# Side-chain replacements in a minibinder for CGI121

The target is the EKC/KEOPS complex subunit CGI121 from Agaricomycetes.

Target sequence: METFTFPQFSRERSTVHAALFTNVSNAGALRKRIIDAAGMEGEAGERERDAVNFAFIDARLITSRLHLQTAIYHAILAESQNSLRTRTVHSEVLWMLNPTNNITEALRRYGVSDKTASVIVVSMDGATSDKMAAAVTGALSPFGALDTVTDWAAVKKYHKLNGEAGIEKGGRTAVDRVVVSIVAMKNVMS

Starting binder sequence: MKKEYTQEDFENFVNNIFEILKEVLKEELGIEIGSKKFKKLKKKFKDDAPFLKKLEQFEKNRKQ

The predicted pose of the binder on its target:
């Protein structure tokens, strides 16, 4: 499990936890649960929203710890400025990761689908690994596993990097530098 | 002790991000702001690439 510290934010948002799960077997059920919880009324709905009160990110599209940290930073900043483009700080992380302004595209690309086998779970309210593991059926893995989990072809496709000679020469390091910089720039002065 | 962010601190942060992205595009992709390659990249995104629009705007403001 990774911890990101943001001392510039309020106490509630100054410490963020992220867990990588591999061999995930409940992605379809999780996706349905997230969607259903958003529309469910009453106390049962509040319990369901609390049970999935995390960002669930397709780990295949994360290139590094810094890539994820930069998206989280900008999502929390947008929340603190009352300028969220999406409904929650969690969905805002997904929007920050995508290089366009299209919210539906960002959620479709970076969110959980029926086929998702590796998921990063981000907690911004101090929840522990036990609460995260209650939502995701899979193997808790170190972030070093991104070396094999990341789908570099999909990342290049979504960032329009295919056919760039510098990317072919610079490899994964070049891709990571580019996508981190894109995320860092996305919500500046929006 | 918490650090307080000033308007100047925010402006320095923004400027650093712009300079980093500008340098990264040049070093990794051989793309300079306003070039034919830069315009081609904007078109690949169907003109829906906020990071490129902001990079252009920042560069324009710097040259005033």
């Amino acid at each position: 499990m990774e911890t990101f510290t943001f001392p510039q934010f309020s106490r509630e948002r100054s410490t963020v936890h992220a867990a990588l799960f591999t061999n995930v077997s409940n992605a379809g059920a999780l996706r349905k649960r997230i969607i259903d919880a958003a529309g469910m009324e009453g106390e049962a709905g509040e319990r369901e929203r609390d049970a999935v009160n995390f960002a669930f990110i397709d780990a295949r599209l994360i290139t590094s710890r810094l890539h994820l940290q930069t998206a989280i930073y900008h999502a929390i900043l947008a929340e603190s400025q009352n300028s969220l483009r999406t409904r929650t700080v969690h969905s805002e992380v997904l929007w920050m990761l995508n290089p366009t302004n299209n919210i539906t595209e960002a959620l479709r690309r970076y969110g959980v689908s029926d086929k998702t086998a590796s998921v990063i779970v981000v907690s911004m309210d101090g929840a522990t690994s036990d609460k995260m593991a209650a939502a995701v059926t899979g193997a808790l893995s170190p972030f070093g596993a991104l070396d094999t989990v990341t789908d570099w072809a999909a990342v290049k496709k979504y960032h329009k990097l295919n056919g760039e000679a510098g990317i072919e020469k610079g490899g994964r390091t070049a891709v990571d530098r580019v996508v981190v910089s894109i995320v860092a720039m996305k919500n500046v002065m929006s | 002790m918490k650090k307080e962010y000033t308007q100047e601190d925010f402006e320095n942060f923004v400027n650093n991000i712009f300079e980093i992205l500008k340098e990264v595009l040049k070093e990794e992709l051989g793309i300079e702001i306003g070039s034919k390659k830069f315009k081609k990249l904007k078109k690949k995104f169907k003109d829906d690439a906020p990071f490129l629009k902001k990079l252009e705007q920042f560069e324009k403001n710097r040259k005033q």

All structures and binding outcomes here are computed predictions, not laboratory measurements.

## Trial 1: E28N + L29Y + D48K

Problem: In binder helix 2, E28 forms a salt bridge with target R177, and L29 rests against target L161, E164 and I167. Binder loop residue D48 hydrogen-bonds to the backbone of target N101. Do these replacements favor or disfavor predicted complex formation?

Solution: They disfavor it, so the starting design remains the current lead. The variant has no reliable pose, but losing two acidic partners for the target may contribute.

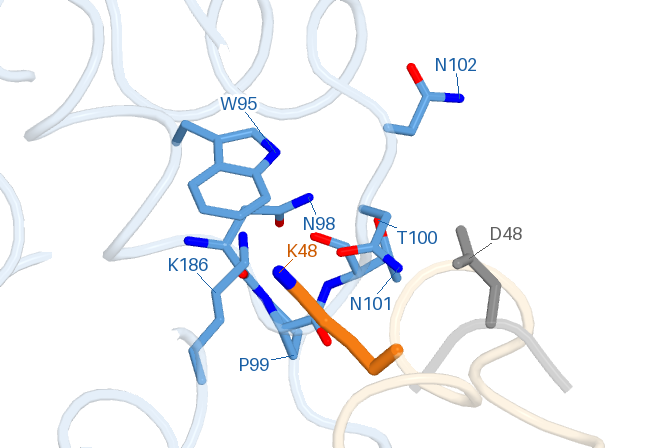
D48K overlaid on the earlier pose near target T100 and N101, with the old side chain gray, the new one orange and target residues blue. The close-ups each come from a single predicted structure, whose polar contacts are dashed; only those that persist from model to model count as bonds in the text.

## Trial 2: I20R + L21K + K44G

Problem: In helix 2, I20 grazes target S181, while L21 lies against target S181 and M185. K44, in helix 3, pairs with target E164. Is this variant a poorer predicted binder than the current lead?

Solution: Yes, far poorer, and its placement is uncertain. Burying a charge where leucine meets methionine is one plausible cost.

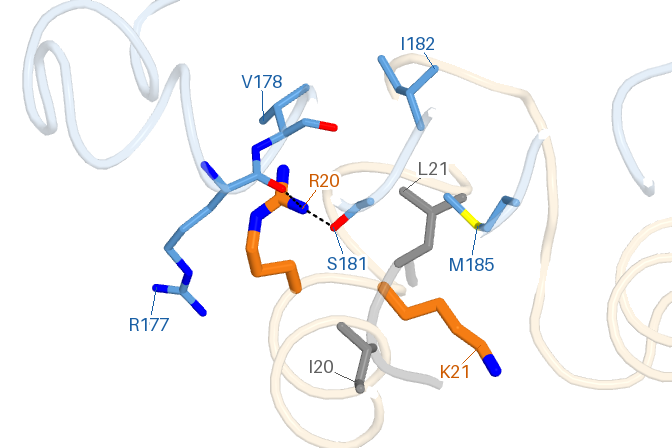
L21K and I20R near target S181, I182 and M185.

## Trial 3: E8K + E27K + E28D

Problem: E8, in helix 1, has no steady partner, but E27 and E28 both form salt bridges with target R177. Is the variant predicted to improve on the current lead?

Solution: No, it is a large step backward, with no dependable pose. Reversing one charge and shortening its neighbor probably undermines the pairing with that arginine.

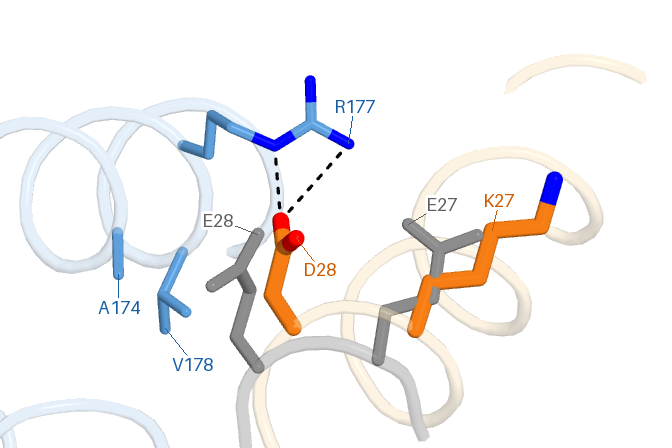
E28D and E27K beside target A174, R177 and V178.

## Trial 4: K2L + N61R

Problem: K2, near the binder's N-terminus, brushes target P7 and F9. N61, in helix 4, makes no lasting contact. Would these replacements give a firmer predicted hold?

Solution: Yes, and the variant becomes the current lead. L2 has no steady partner, R61 grazes target M189, and binder V24 gains contact with target S181. These small changes do not clearly explain the gain.

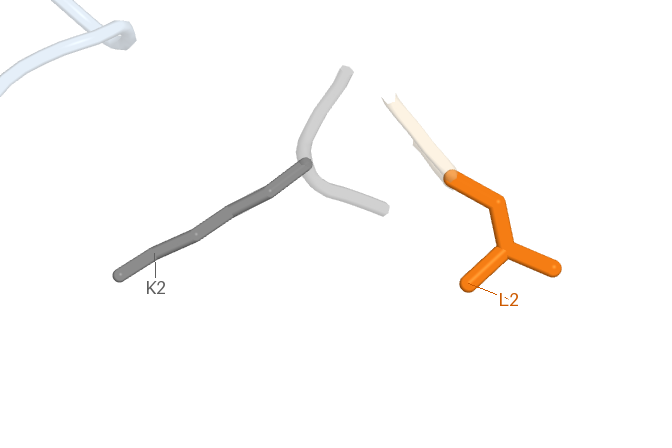
K2L, with the old binder overlaid on the new pose.

## Trial 5: F10N + L21Q

Problem: F10, in helix 1, contacts target M189, and L21 contacts target S181 and M185. Claim: the variant and the current lead are predicted to bind about equally. True or false?

Solution: False; the variant fares far worse and cannot be placed reliably. Swapping two hydrophobic side chains for polar amides likely removes useful packing.

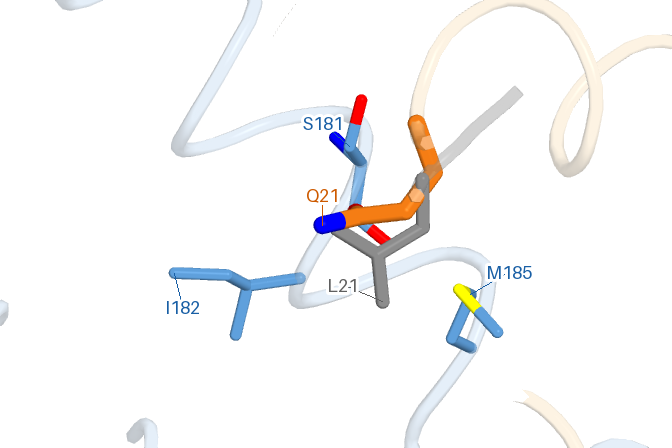
L21Q beside target S181, I182 and M185.

## Trial 6: F18E + L41F + K54D

Problem: F18 (helix 2) touches target M185, and L41 (helix 3) skims target K160. K54 (helix 4) meets target M185 and V188, hydrogen-bonding to the latter's backbone. Is predicted complex formation favored or disfavored?

Solution: Strongly favored, making this the current lead. E18 still touches target M185, F41 lies against target K160 and L161, and D54 meets target M189. The binder shifts, bringing its L2 and E4 to target S64 and R65. The larger ring at 41 may fill space better, though no replacement is tested alone.

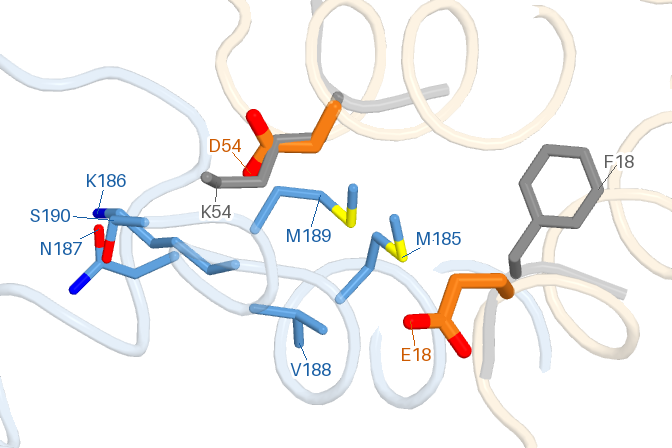
K54D and F18E near target M185, V188 and M189.

## Trial 7: M1W + E28W + D54W

Problem: The binder's M1 grazes target R65, E28 pairs with target R177, and D54 touches target M189. Is the variant expected to be a poorer binder?

Solution: Yes, much poorer, with no trustworthy pose. The salt bridge from position 28 cannot survive, and three bulky tryptophans may be hard to accommodate.

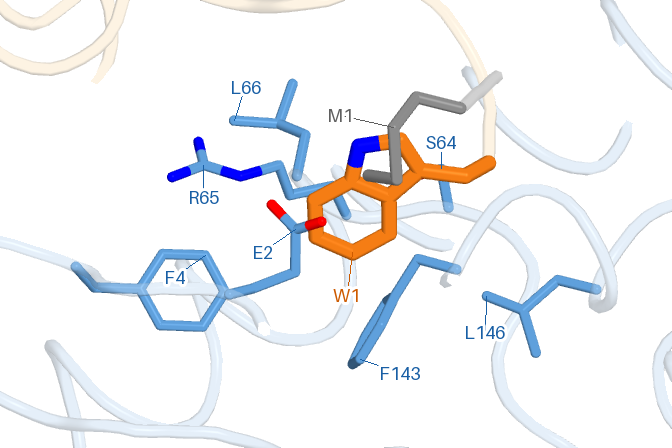
M1W overlaid on the earlier pose near target S64, R65 and L66.

## Trial 8: Q7H + K44Q + F58I

Problem: Q7 (helix 1) touches target P7, K44 meets target K160 and E164, and F58 (helix 4) skims target M189. Do the predictions show an improvement?

Solution: No, the two are roughly equal, and the current lead stays. H7, Q44 and I58 contact target P7, K160 and M189 respectively. The lost salt bridge to target E164 appears dispensable.

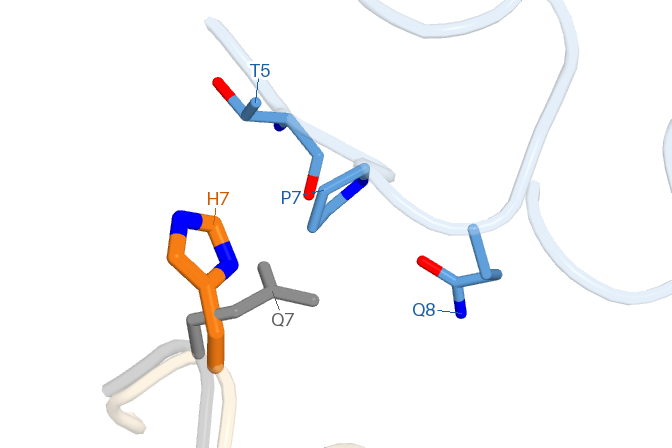
Q7H beside target T5, P7 and Q8.

## Trial 9: D48L + A49F + P50S

Problem: At the entry to helix 4, D48 and P50 sit against target loop residues T100 and N101, while A49 brushes target P99. Would the variant hold on more firmly in the model?

Solution: No, far less firmly. The binder shifts: L48 moves to target I182, M185 and K186, F49 has no steady partner, and S50 only grazes target V188. Losing the fit to the target loop is a likely cause.

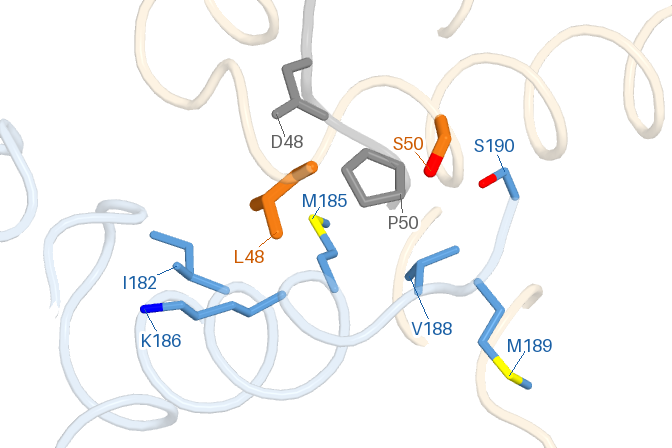
D48L and P50S near target I182, K186 and V188, with the old binder overlaid on the new pose.

## Trial 10: L21F + K44E

Problem: L21 rests on target S181 and M185, and K44 pairs with target E164. Claim: predicted binding stays about the same. True or false?

Solution: True, so the current lead is kept. F21 retains both contacts and adds target I182, suggesting room for a larger hydrophobic group. E44 still touches target K160 despite the like charge of target E164 nearby, although a gain and a loss could be canceling.

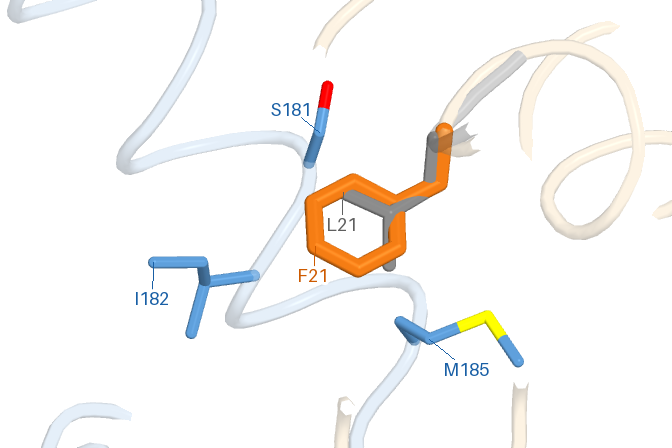
L21F beside target S181, I182 and M185.

## Trial 11: F10L + I17L + F41R

Problem: F10 now nestles among target F6, L66, Q69, T70 and Y73. I17 (helix 2) meets target S181, A184, M185 and V188, and F41 meets target K160 and L161. Is modeled complex formation favored or disfavored?

Solution: Strongly disfavored, leaving no reliable pose. The leucines may fit their sites poorly, and R41 could be repelled by target K160.

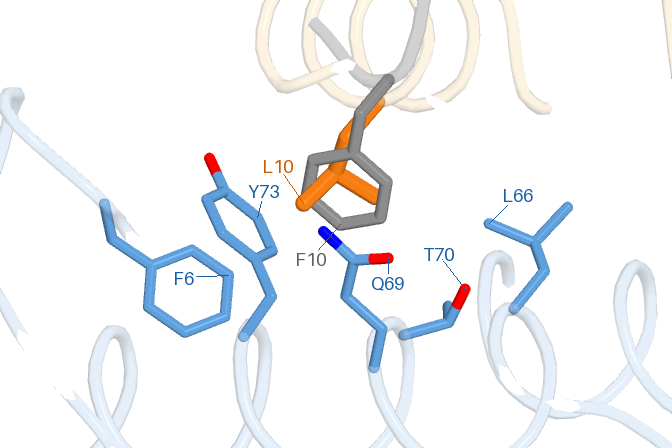
F10L among target F6, L66, Q69 and Y73.

## Trial 12: V14D + E27Q + D48N

Problem: V14 (helix 1) touches target Y73, E27 pairs with target R177, and D48 bonds to the backbone of target N101. Is this a poorer predicted binder?

Solution: Yes, by a wide margin. D14 hydrogen-bonds to target Y73, Q27 trades its salt bridge for a hydrogen bond, and N48 touches target P99 and T100 without the backbone bond. Weaker polar pairing and a partly buried charge at 14 may both contribute.

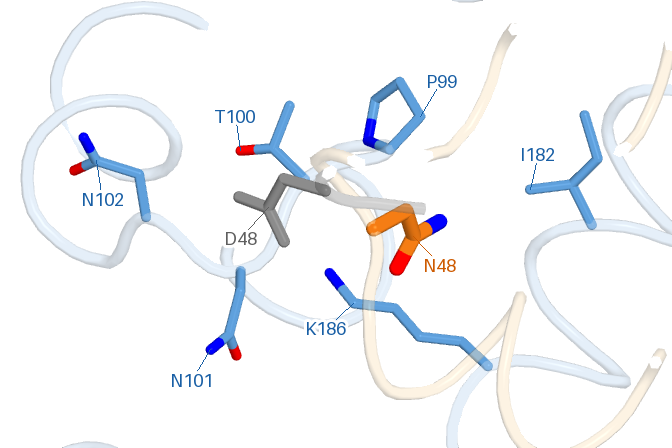
D48N beside target P99, T100 and N101.

## Trial 13: I17P + F51A + D54K

Problem: I17 lies against target S181, A184, M185 and V188. In helix 4, F51 contacts target P99, I182 and M185, and D54 touches target M189. Is an improvement predicted?

Solution: Yes, and this becomes the current lead. P17 retains target A184, M185 and V188, and A51 retains target I182 and M185. K54, the starting residue again, hydrogen-bonds to the backbones of target K186 and V188, while binder F13 gains target L66 and S181. Lysine's reach to backbone carbonyls may help, but the three effects cannot be separated.

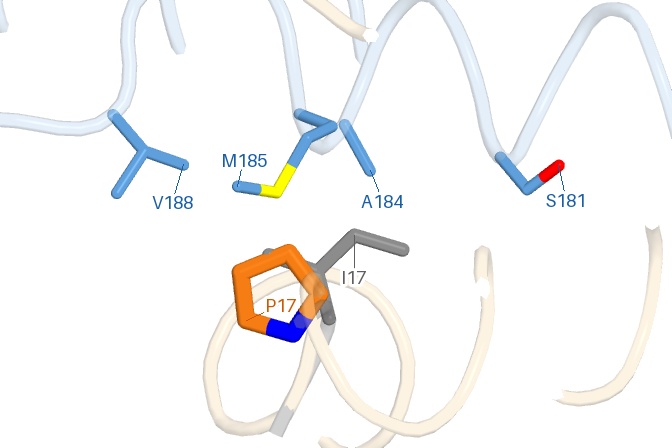
I17P beside target A184, M185 and V188.

## Trial 14: F13W + L21K + K44N

Problem: F13 (helix 1) sits against target L66, V180 and S181, L21 against target S181 and M185, and K44 against target K160 and E164. Would these replacements tighten the predicted grip?

Solution: No, they loosen it greatly, and the pose is uncertain. Since other trials tolerate changes at 44, suspicion falls on the charge at 21 or the bulk at 13.

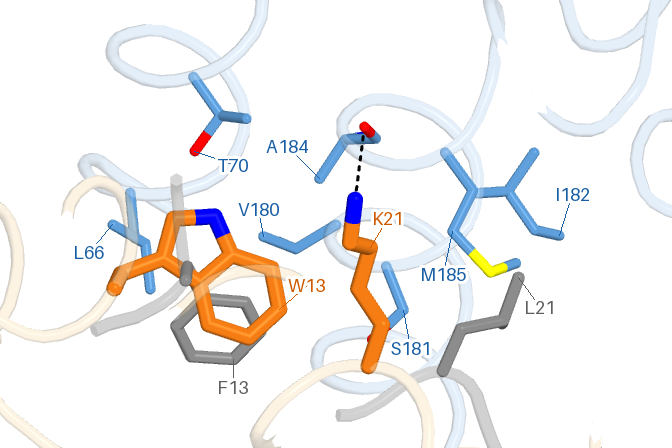
F13W and L21K near target L66, S181 and M185.

## Trial 15: L2M + L21S + P50A

Problem: L2 now contacts target W152, R172 and D176. L21 covers target S181 and M185, and P50 meets target T100, N101 and K186. Claim: computed binding is about equal. True or false?

Solution: False; it is far worse. In a shifted pose, M2 reaches target S64, L146 and D147, S21 keeps leucine's partners, and A50 loses steady contact. The smaller residues at 21 and 50 probably bury less surface.

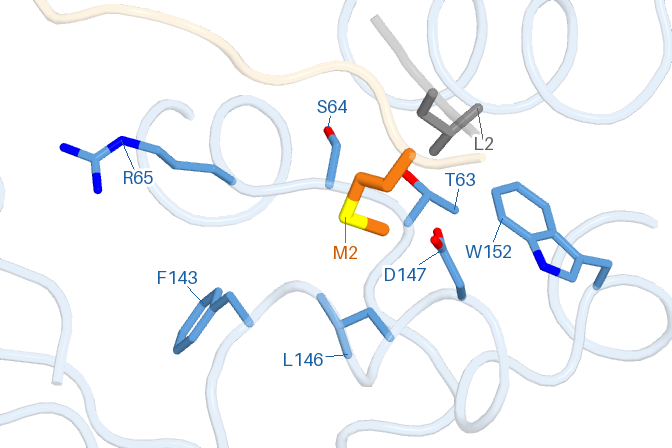
L2M near target S64, L146, D147 and W152.

## Trial 16: E18D + F41Y + K44A

Problem: E18 touches target M185, F41 lies on target K160 and L161, and K44 pairs with target E164. Do the replacements favor or disfavor the predicted complex?

Solution: Neither, and the current lead stands. D18 and Y41 keep those contacts, Y41 adds a hydrogen bond to the backbone of target H159, and A44 touches target K160. Preserved packing seems to matter more here than the salt bridge.

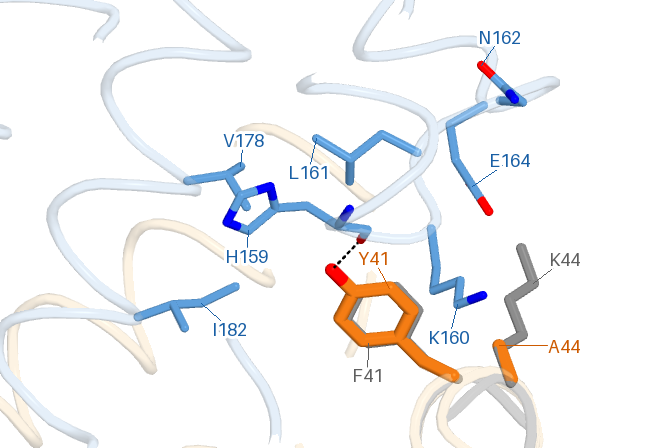
F41Y and K44A near target H159, K160, L161 and E164.

## Trial 17: Y5G + F10G + A51L

Problem: Binder loop residue Y5 touches target L66 and hydrogen-bonds to target D176. F10 sits among target F6, L66, Q69 and Y73, and A51 meets target I182 and M185. Is the variant predicted to bind more poorly?

Solution: Yes, far more poorly. G5 loses steady contact, G10 only skims target L66 and Q69, and L51 retains target M185. Two glycines remove aromatic packing and may also loosen the binder's backbone.

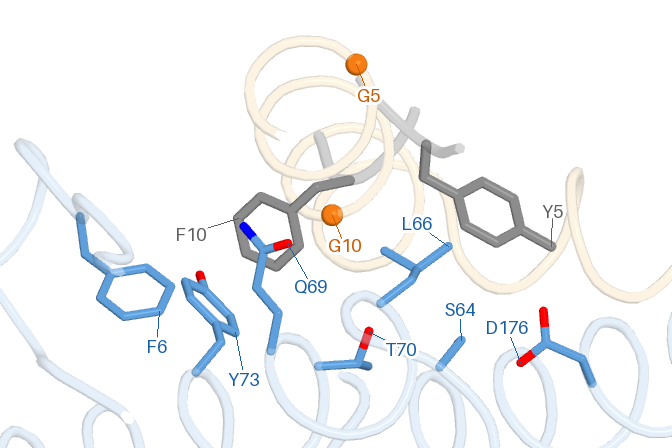
F10G and Y5G near target L66, Y73 and D176.

## Trial 18: E8K + P50K + K54E

Problem: E8 has no steady partner, P50 rests on target T100, N101 and K186, and K54 bonds to the backbones of target K186 and V188. Is this a predicted improvement?

Solution: No, it is a large step backward. The binder shifts, and none of the new residues holds a contact. Glutamate cannot donate lysine's hydrogen bonds, and K50 may be repelled by target K186.

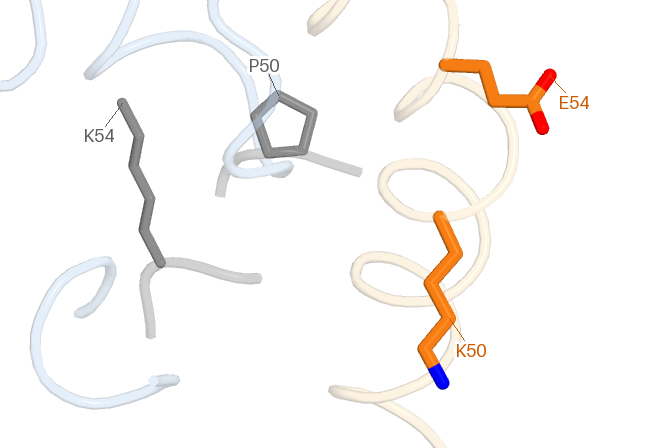
K54E and P50K, with the old binder overlaid on the new pose.

## The final design

The best design is the trial 13 variant, predicted to bind far better than the start. It carries K2L + I17P + F18E + L41F + F51A + N61R.

Final sequence: MLKEYTQEDFENFVNNPEEILKEVLKEELGIEIGSKKFKKFKKKFKDDAPALKKLEQFEKRRKQ

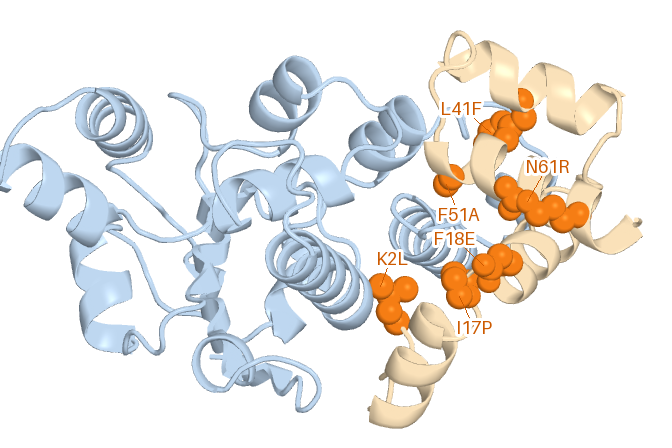
The final complex, with the target pale blue, the binder pale orange and side chains that differ from the start as orange spheres.

## What this target wants from a binder

Every trial combines replacements, so preferences at single positions are inferences. The predictions favor hydrophobic packing along target S181 to V188, supplied by binder F13, P17, L21 and A51. Position 21 accepts leucine or phenylalanine, whereas every variant with lysine, glutamine or serine there fares far worse. Aromatic rings appear to suit binder positions 5 and 10, around target L66, and position 41, against target K160 and L161.

The favored polar contacts are binder E27 and E28 with target R177, and binder D48 with the backbone of target N101, supported by the binder's P50. Binder K54 bonds to the target backbone in the final pose, though an earlier lead carries aspartate there. Position 44 is more forgiving, accepting glutamine, glutamate or alanine.

The predictions argue against making the hydrophobic face polar, stripping its rings at 5 and 10, disturbing the glutamates that face target R177, or replacing the aspartate and proline that meet the target's T100 and N101.